Scientist: What kind of surface does this binder cover? The target is a TOBE domain protein from Sulfurimonas, possibly just one domain of it, and the binder is a 70-residue minibinder.

Target sequence: MSHIIAQVQEIQSVQNLNILSFTCKDIALKMMSLDLNDTITKDSQVMLTCKPTAIAIGKNIQGELSYANQLHVTIVSLEVGQLLCALKLQFKEFVLESIITTDSQKRMQLQAGDEVTALIKSSDLSIKEVL

Starting binder: NEEEEEEELEEILLDDAGILSRIMRQDGIKDEEEFVNEMREDLREFFPGASEKVIERVTEKAREAYFAQQ

Folding the sequences together gives this model.
């Protein structure tokens, strides 16, 4: 799973729904969770995770997207299978991995060195560990 | 025939399942139930045309390979 270290900036709760905002190297991140450990408060340092299959890739996006987390990344490398393609992505000092179909990789002409947007829904981020 | 086509699909999927297994190993997944559940979900998501029989056989072979490397 992909890991990002971030600091909690705000927690908003309505019943069981928790909406957290974080800062990672001055980049804002959003997480939506139905369960939140009571020890997590403002200024907590956390390790965030996201499944590689939940990280979408946008290239040359025109318009607006509803993804709460839109990270500017560089493709470091690709592992291209017959049907699946794993992308190693650099976001600041962190390395993320995304899995897309090989058909998508070919259609989008993704290559190492490309600057693209990693798209992650707020519901697809989770806290792995409080640091 | 259908059996031969399923065997061919199984071989293709097993190769690509190796990509999923590598990522799970980098993430430090050590629980067999967790591995199996994630592999099934990923295979179903990416290959919705594959029968459950094929998905289960690919998942089992991937599990055997993954946990044989202790």
């Amino acid at each position: 799973m992909s890991h990002i270290i971030a600091q909690v900036q705000e927690i908003q709760s309505v019943q069981n729904l928790n909406i957290l905002s974080f800062t990672c190297k001055d980049i804002a991140l959003k997480m939506m969770s139905l369960d939140l450990n009571d020890t997590i408060t403002k200024d907590s340092q956390v390790m965030l995770t996201c499944k590689p299959t939940a990280i979408a890739i946008g290239k040359n996006i025109q318009g607006e997207l509803s993804y709460a987390n839109q990270l500017h990344v560089t493709i470091v490398s690709l592992e291209v299978g017959q049907l699946l393609c794993a992308l190693k992505l650099q976001f600041k000092e962190f390395v993320l991995e995304s899995i897309i179909t090989t058909d998508s990789q070919k259609r989008m002409q993704l290559q190492a060195g490309d600057e693209v947007t990693a798209l992650i829904k707020s519901s697809d981020l989770s806290i792995k560990e409080v640091l | 025939n259908e059996e031969e086509e399923e065997e061919e699909l199984e071989e293709i999927l097993l190769d690509d399942a190796g990509i999923l297994s590598r990522i799970m190993r980098q993430d430090g997944i050590k629980d067999e139930e967790e591995f199996v559940n994630e592999m099934r979900e990923d295979l179903r998501e990416f290959f919705p045309g594959a029968s459950e029989k094929v998905i289960e056989r690919v998942t089992e072979k991937a599990r055997e390979a993954y946990f044989a490397q202790q």

Colleague: It covers a hydrophobic patch formed by target P52, L83, L84 and I99, bordered by the charged target residues K51, E79 and E97. The binder meets it with its first two helices and a loop. All structures and binding changes here are computed, not measured.

Scientist: The starting binder is our reference until a mutant improves on it. Is R22Q+D27H+F46I better, worse or the same for binding?

Colleague: Worse, by prediction. In the reference, binder R22 forms salt bridges with target E79 and E97, binder D27 hydrogen-bonds to the backbone of target M1, and binder F46 rests against target T53, L84, I99, I100 and T101. The mutant cannot be placed reliably, so lost charge and lost aromatic bulk are only plausible causes.

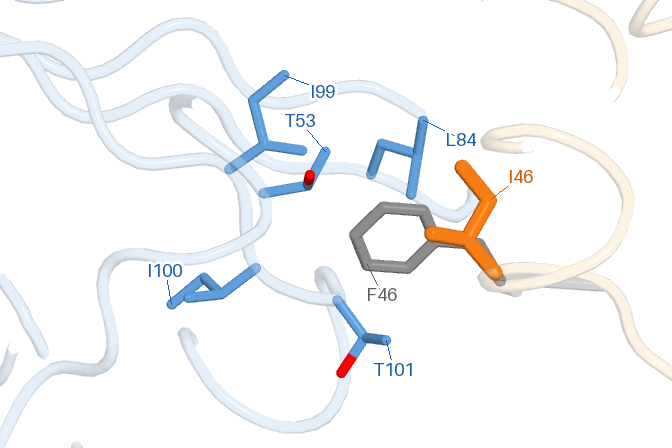
F46I overlaid on the reference pose, with the old side chain gray, the new one orange, and target T53, L84, I99, I100 and T101 blue. Dashes in these pictures mark polar contacts in a single prediction; the text counts only contacts that most of the models share.

Scientist: Could D42A weaken the interaction with the target?

Colleague: Unlikely; predicted binding stays similar. Binder D42, in helix 2, only grazes target T53, and alanine makes no lasting contact, so there seems little to lose.

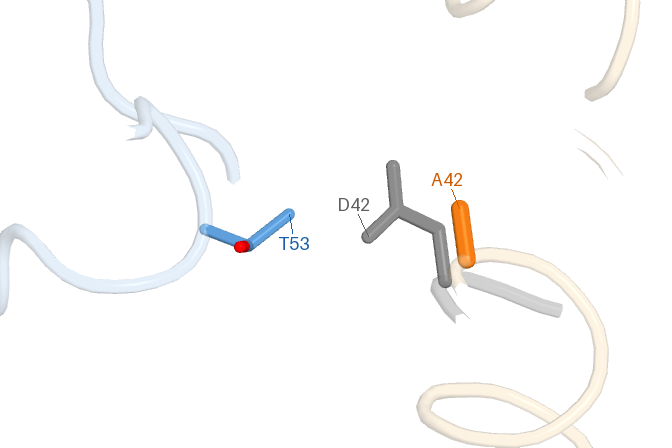
D42A beside target T53.

Scientist: What does D42T do to the strength of the complex?

Colleague: Nothing notable in the model. Threonine brushes target T53 much as aspartate does. Binder D16 loses its contact with target G81, at no evident cost.

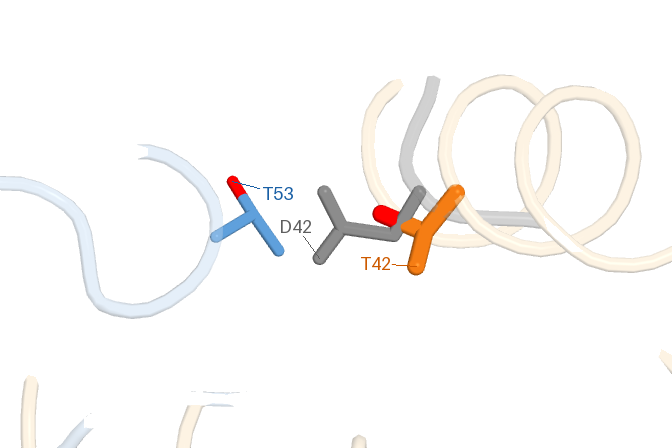
D42T beside target T53.

Scientist: Is A65S better, worse or the same as the reference?

Colleague: About the same, as predicted binding goes. Neither alanine nor serine at this helix 3 position keeps contact with the target. The starting binder remains the reference.

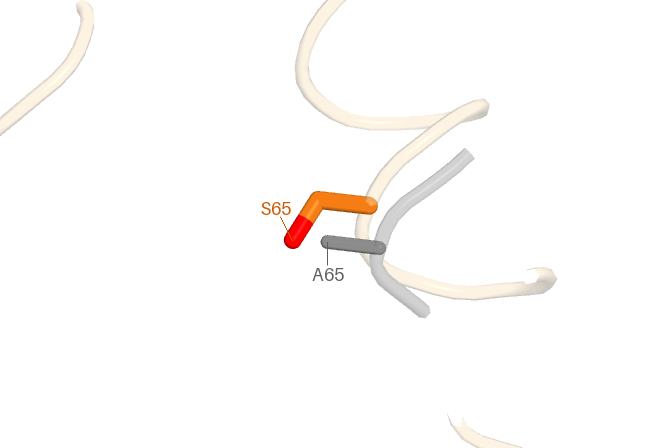
A65S, with no target residue near enough to draw.

Scientist: Could Q26D+D27E weaken the interaction?

Colleague: Unlikely; it is predicted to strengthen it, and this mutant becomes the reference. The local contacts in helix 1 don't explain why: binder D26 puts a negative charge near target E97, and binder E27 gives up the hold D27 has on target M1. Elsewhere, binder E45 gains a hydrogen bond to target T53, which may help, though binder R22 nears the like-charged target K88 and some packing is lost.

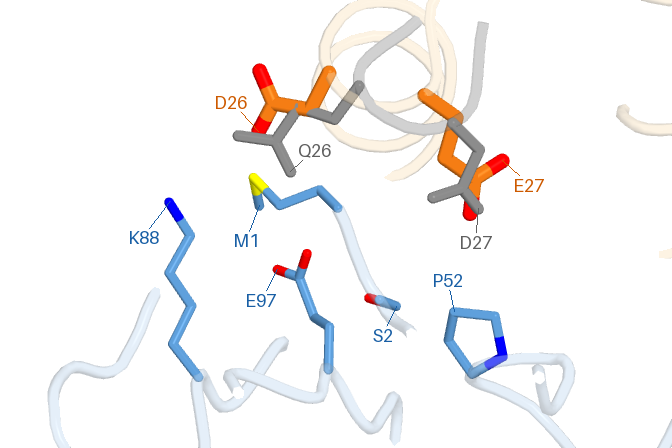
Q26D+D27E with target M1, S2, P52, K88 and E97.

Scientist: What does L20N+F47L do to the strength of the complex?

Colleague: It weakens it greatly in the prediction, leaving no dependable binding pose. In the reference, binder L20 in helix 1 touches target L84, and binder F47, in the loop after helix 2, covers target L83 and L84. A polar asparagine and a smaller leucine probably suit this greasy surface poorly, though their effects can't be separated.

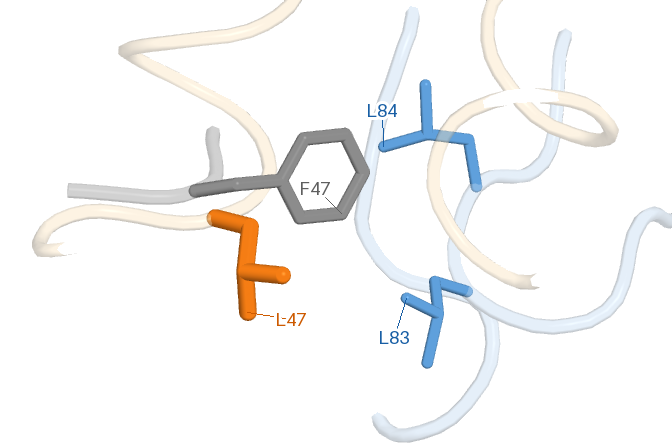
F47L overlaid on the reference pose, with target L83 and L84.

Scientist: Does I12T+R22Y+E38D bind better, worse or the same?

Colleague: Far worse, the model predicts, and its placement is uncertain. In the reference, binder I12 lies against target Q82 and L83, binder R22 pairs with target E79 and E97, and binder E38 skims target K51. Tyrosine cannot replace those salt bridges, and threonine offers less hydrophobic surface, so either could contribute.

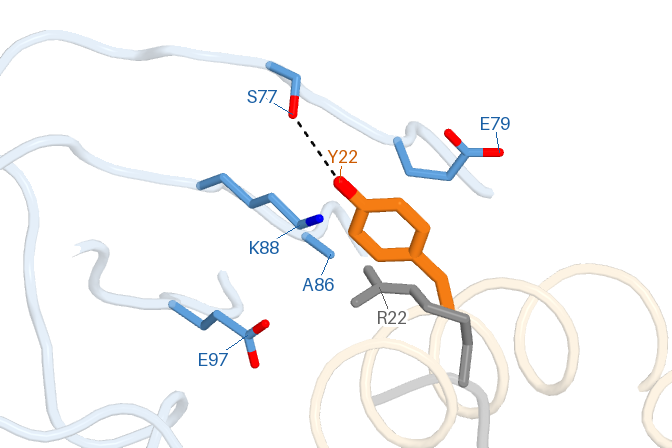
R22Y with target S77, E79, A86, K88 and E97.

Scientist: Could D26L+F46Y loosen the binder's hold?

Colleague: Yes, it is expected to weaken it severely, and no trustworthy pose emerges. Leucine removes the like-charge pairing of binder D26 with target E97, which sounds helpful. But binder F46 sits against target T53, L84 and I99, where an added hydroxyl may be crowded or buried without a partner. That is an inference, since both positions change.

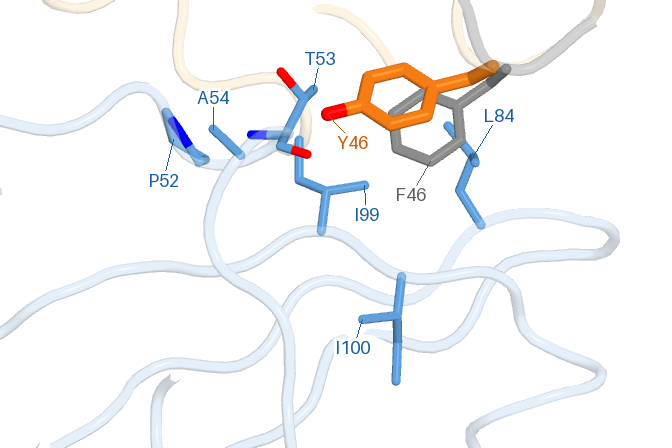
F46Y overlaid on the reference pose, with target P52, T53, A54, L84, I99 and I100.

Scientist: How does L13I+I23F+E45N affect the strength of the complex?

Colleague: It lowers the predicted strength. Binder I23, in helix 1, contacts target E97 and I99, and phenylalanine reaches target P52 and A86 as well. Binder position 13 still just brushes target L83, while binder N45 loses the hydrogen bond to target T53. Binder I19 also shifts from target E79 to L84, so the ring may nudge the helix. Touching more residues need not mean fitting better.

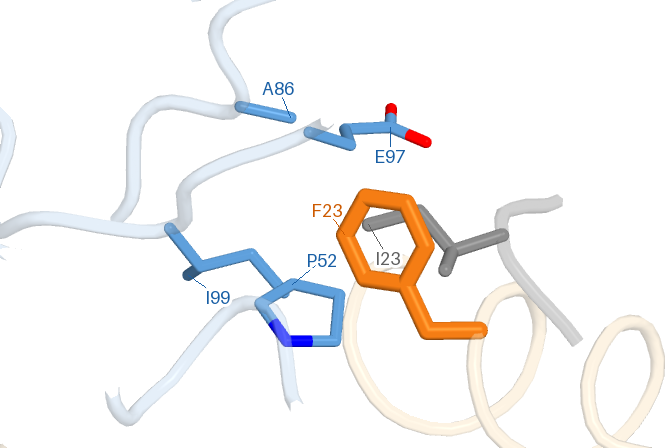
I23F with target P52, A86, E97 and I99.

Scientist: Is R22L+F47R better, worse or the same as the reference?

Colleague: Far worse in predicted binding, with no reliable placement. It removes the binder's positive charge beside target E79 and E97, and adds one where binder F47 covers target L83 and L84. Both substitutions look chemically mismatched to their surroundings.

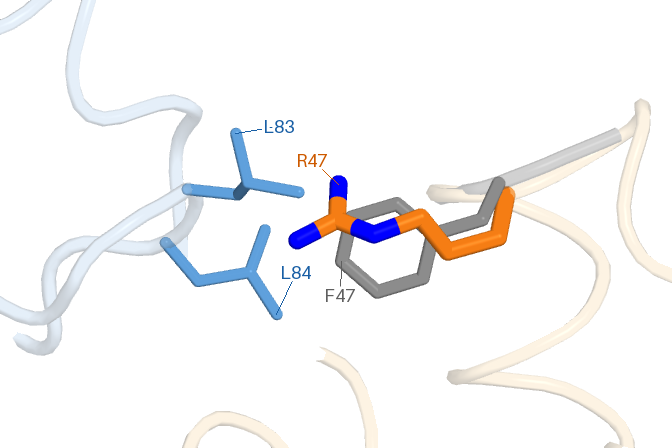
F47R with target L83 and L84.

Scientist: Could I23V+E52D weaken the interaction?

Colleague: Unlikely; the model has it strengthening, and both substitutions enter the reference. Binder V23 keeps the contacts with target E97 and I99 and adds target P52. Binder L20 now reaches target I99 and binder F46 regains target T101, although binder E45 loses its bond to target T53. Binder position 52, in helix 3, has no lasting contact either way. The smaller valine may let its neighbours settle closer, but no mutant isolates it.

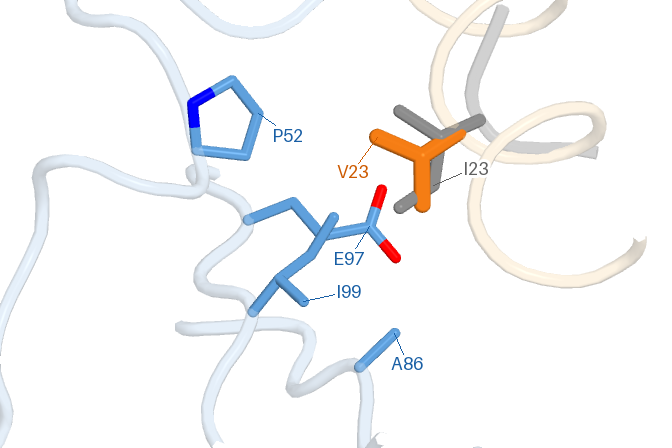
I23V with target P52, A86, E97 and I99.

Scientist: What does V23L+F47Y do to the strength of the complex?

Colleague: It sharply weakens the modelled complex. Binder L23 touches the same target residues as valine, but binder Y47 keeps target L83 and loses L84. Binder L20 also parts from target I99, and binder F46 from target I100. The longer leucine may prop the interface open, or the hydroxyl may pull the ring out of place.

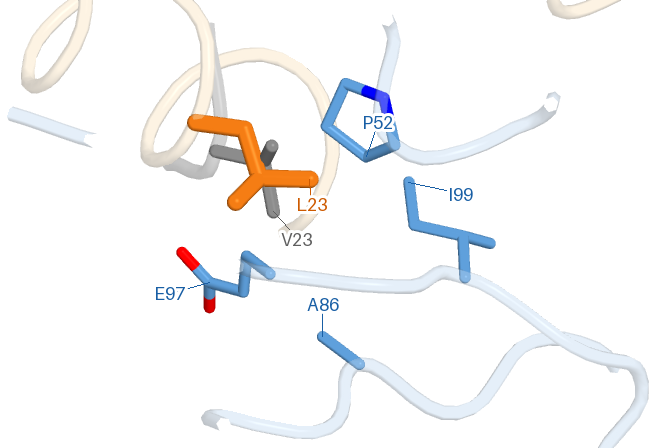
V23L with target P52, A86, E97 and I99.

Scientist: Is D16A better, worse or the same for binding?

Colleague: Better, by prediction, so it becomes the reference. Binder D16, in helix 1, hydrogen-bonds to the backbone of target Q82 and L83 while lying against target L83 and L84. Alanine keeps the L84 contact, and neighbouring binder D15 takes over the bond to target Q82. Burying a carboxylate beside leucines probably costs more than its hydrogen bonds repay.

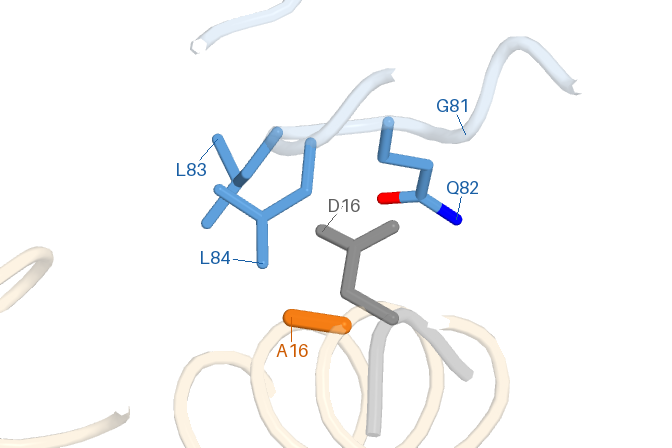
D16A with target G81, Q82, L83 and L84.

Scientist: Could D15E+E45Q weaken the interaction?

Colleague: Unlikely; it is expected to strengthen it, and both are carried forward. Binder E15 keeps the backbone bond to target Q82 and now leans on target G81. Binder Q45 hydrogen-bonds to the backbone of target T53, a residue E45 only grazes. Unlike a carboxylate, an amide can donate hydrogen bonds, which may matter here. Binder F46 also regains target I100, while binder D26 loses a salt bridge with target K88.

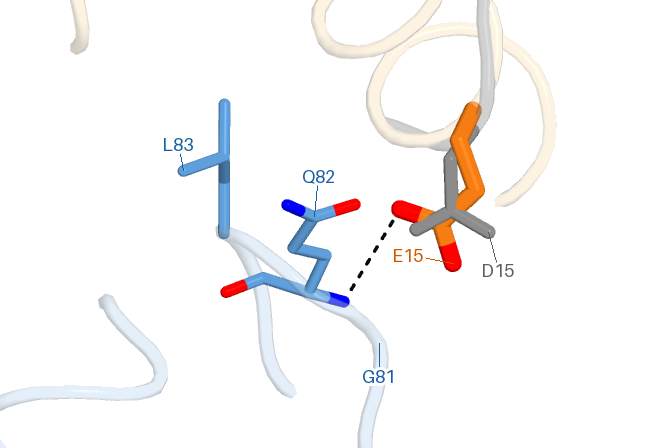
D15E with target G81, Q82 and L83.

Scientist: What does E27Q+Q45N do to the strength of the complex?

Colleague: Nothing notable is predicted, so the reference stands. By now binder E27 hydrogen-bonds to target S2 but sits near the like-charged target E97. Glutamine gives up S2 and bonds to E97 instead. The shorter binder N45 loses target T53, so gains and losses may cancel.

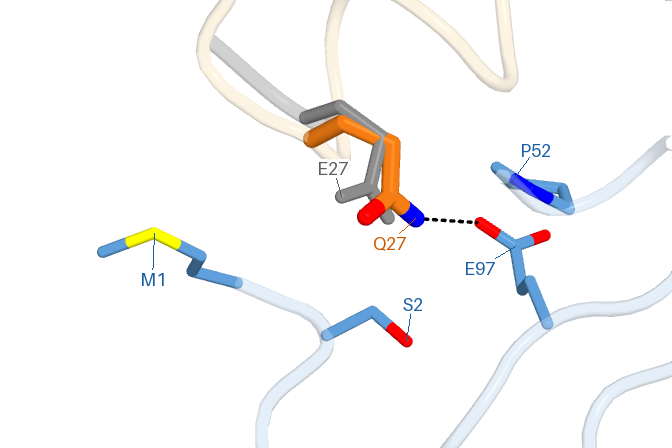
E27Q with target M1, S2, P52 and E97.

Scientist: Is E15L+D42G better, worse or the same as the reference?

Colleague: Far worse in the model, which finds no convincing pose. Leucine cannot make the side-chain hydrogen bond that binder E15 offers the backbone of target Q82. Binder D42 has a salt bridge with target K51 in this reference, and glycine removes that charge and may also destabilize helix 2.

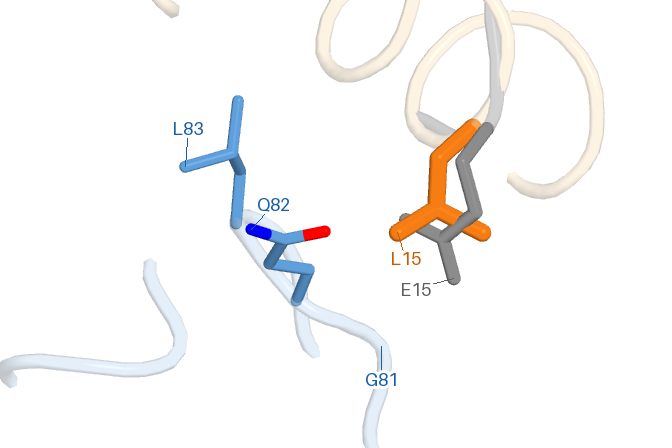
E15L overlaid on the reference pose, with target G81, Q82 and L83.

Scientist: Could L20W+E38M weaken the interaction?

Colleague: Yes, predicted binding falls steeply. Binder L20 fits against target L84 and I99, whereas tryptophan keeps I99 but trades L84 for target T53. Binder Q45 loses its bond to that threonine, suggesting that the large ring intrudes. Binder position 38 hardly touches target K51 in either form.

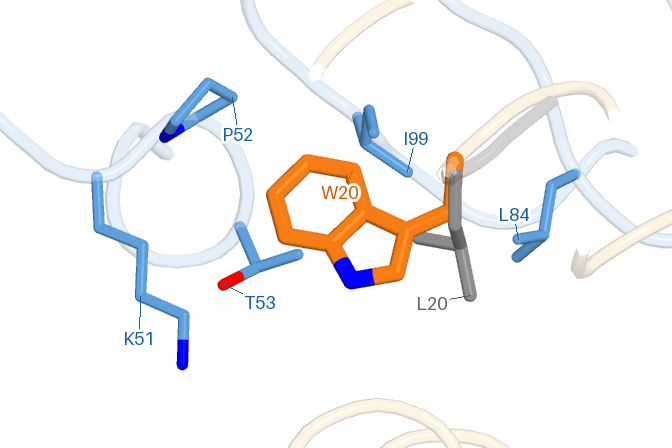
L20W with target K51, P52, T53, L84 and I99.

Scientist: What does S21A+D42A+A50V do to the strength of the complex?

Colleague: It strengthens the modelled complex and becomes the reference, though the contacts explain little. Binder positions 21, in helix 1, and 50, in a loop, make no lasting target contact before or after. Binder A42 loses the salt bridge with target K51, while binder E38 settles against that lysine. The alanines may stabilize their helices, but D42A alone changes little in the starting binder, so no single substitution earns the credit.

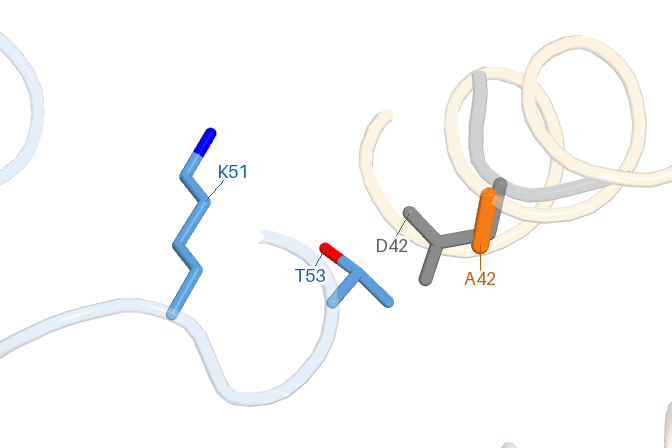
D42A with target K51 and T53.

Scientist: Which design is best overall?

Colleague: That one, which is predicted to bind far better than the start. It carries D15E+D16A+S21A+I23V+Q26D+D27E+D42A+E45Q+A50V+E52D.

Final binder: NEEEEEEELEEILLEAAGILARVMRDEGIKDEEEFVNEMREALRQFFPGVSDKVIERVTEKAREAYFAQQ

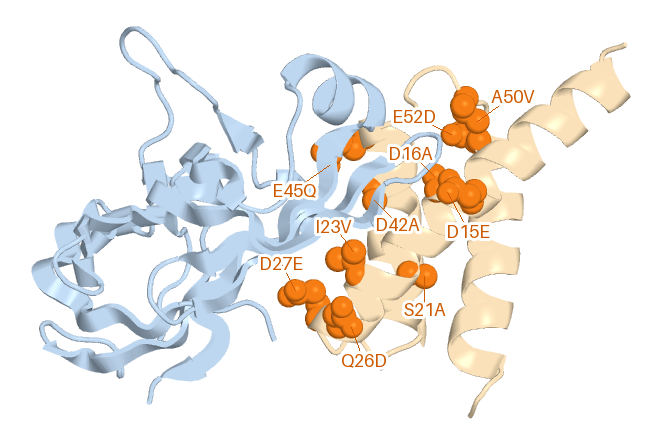
The final complex, with the target pale blue, the binder pale orange and side chains that differ from the start as orange spheres.

Scientist: So what does this target want from a binder?

Colleague: The predictions favor a closely fitted hydrophobic centre. Binder I12, A16, L20 and F47 cover target L83 and L84, a compact binder V23 meets target P52 and I99, and binder F46 spans target T53, L84 and the strand from I99 to T101. The cleanest evidence is for alanine over aspartate at binder position 16.

Around the rim they favor polar partners: binder R22 for target E79 and E97, binder E38 and E41 for target K51, and binder E15 and Q45 for the backbone of target Q82 and T53, respectively.

They disfavor mutants that remove the binder's charge at 22, put a polar or bulky residue at 20, enlarge 23, replace either phenylalanine, even with tyrosine, or combine leucine at 15 with glycine at 42. Those warnings all come from combined substitutions, so each is less certain on its own.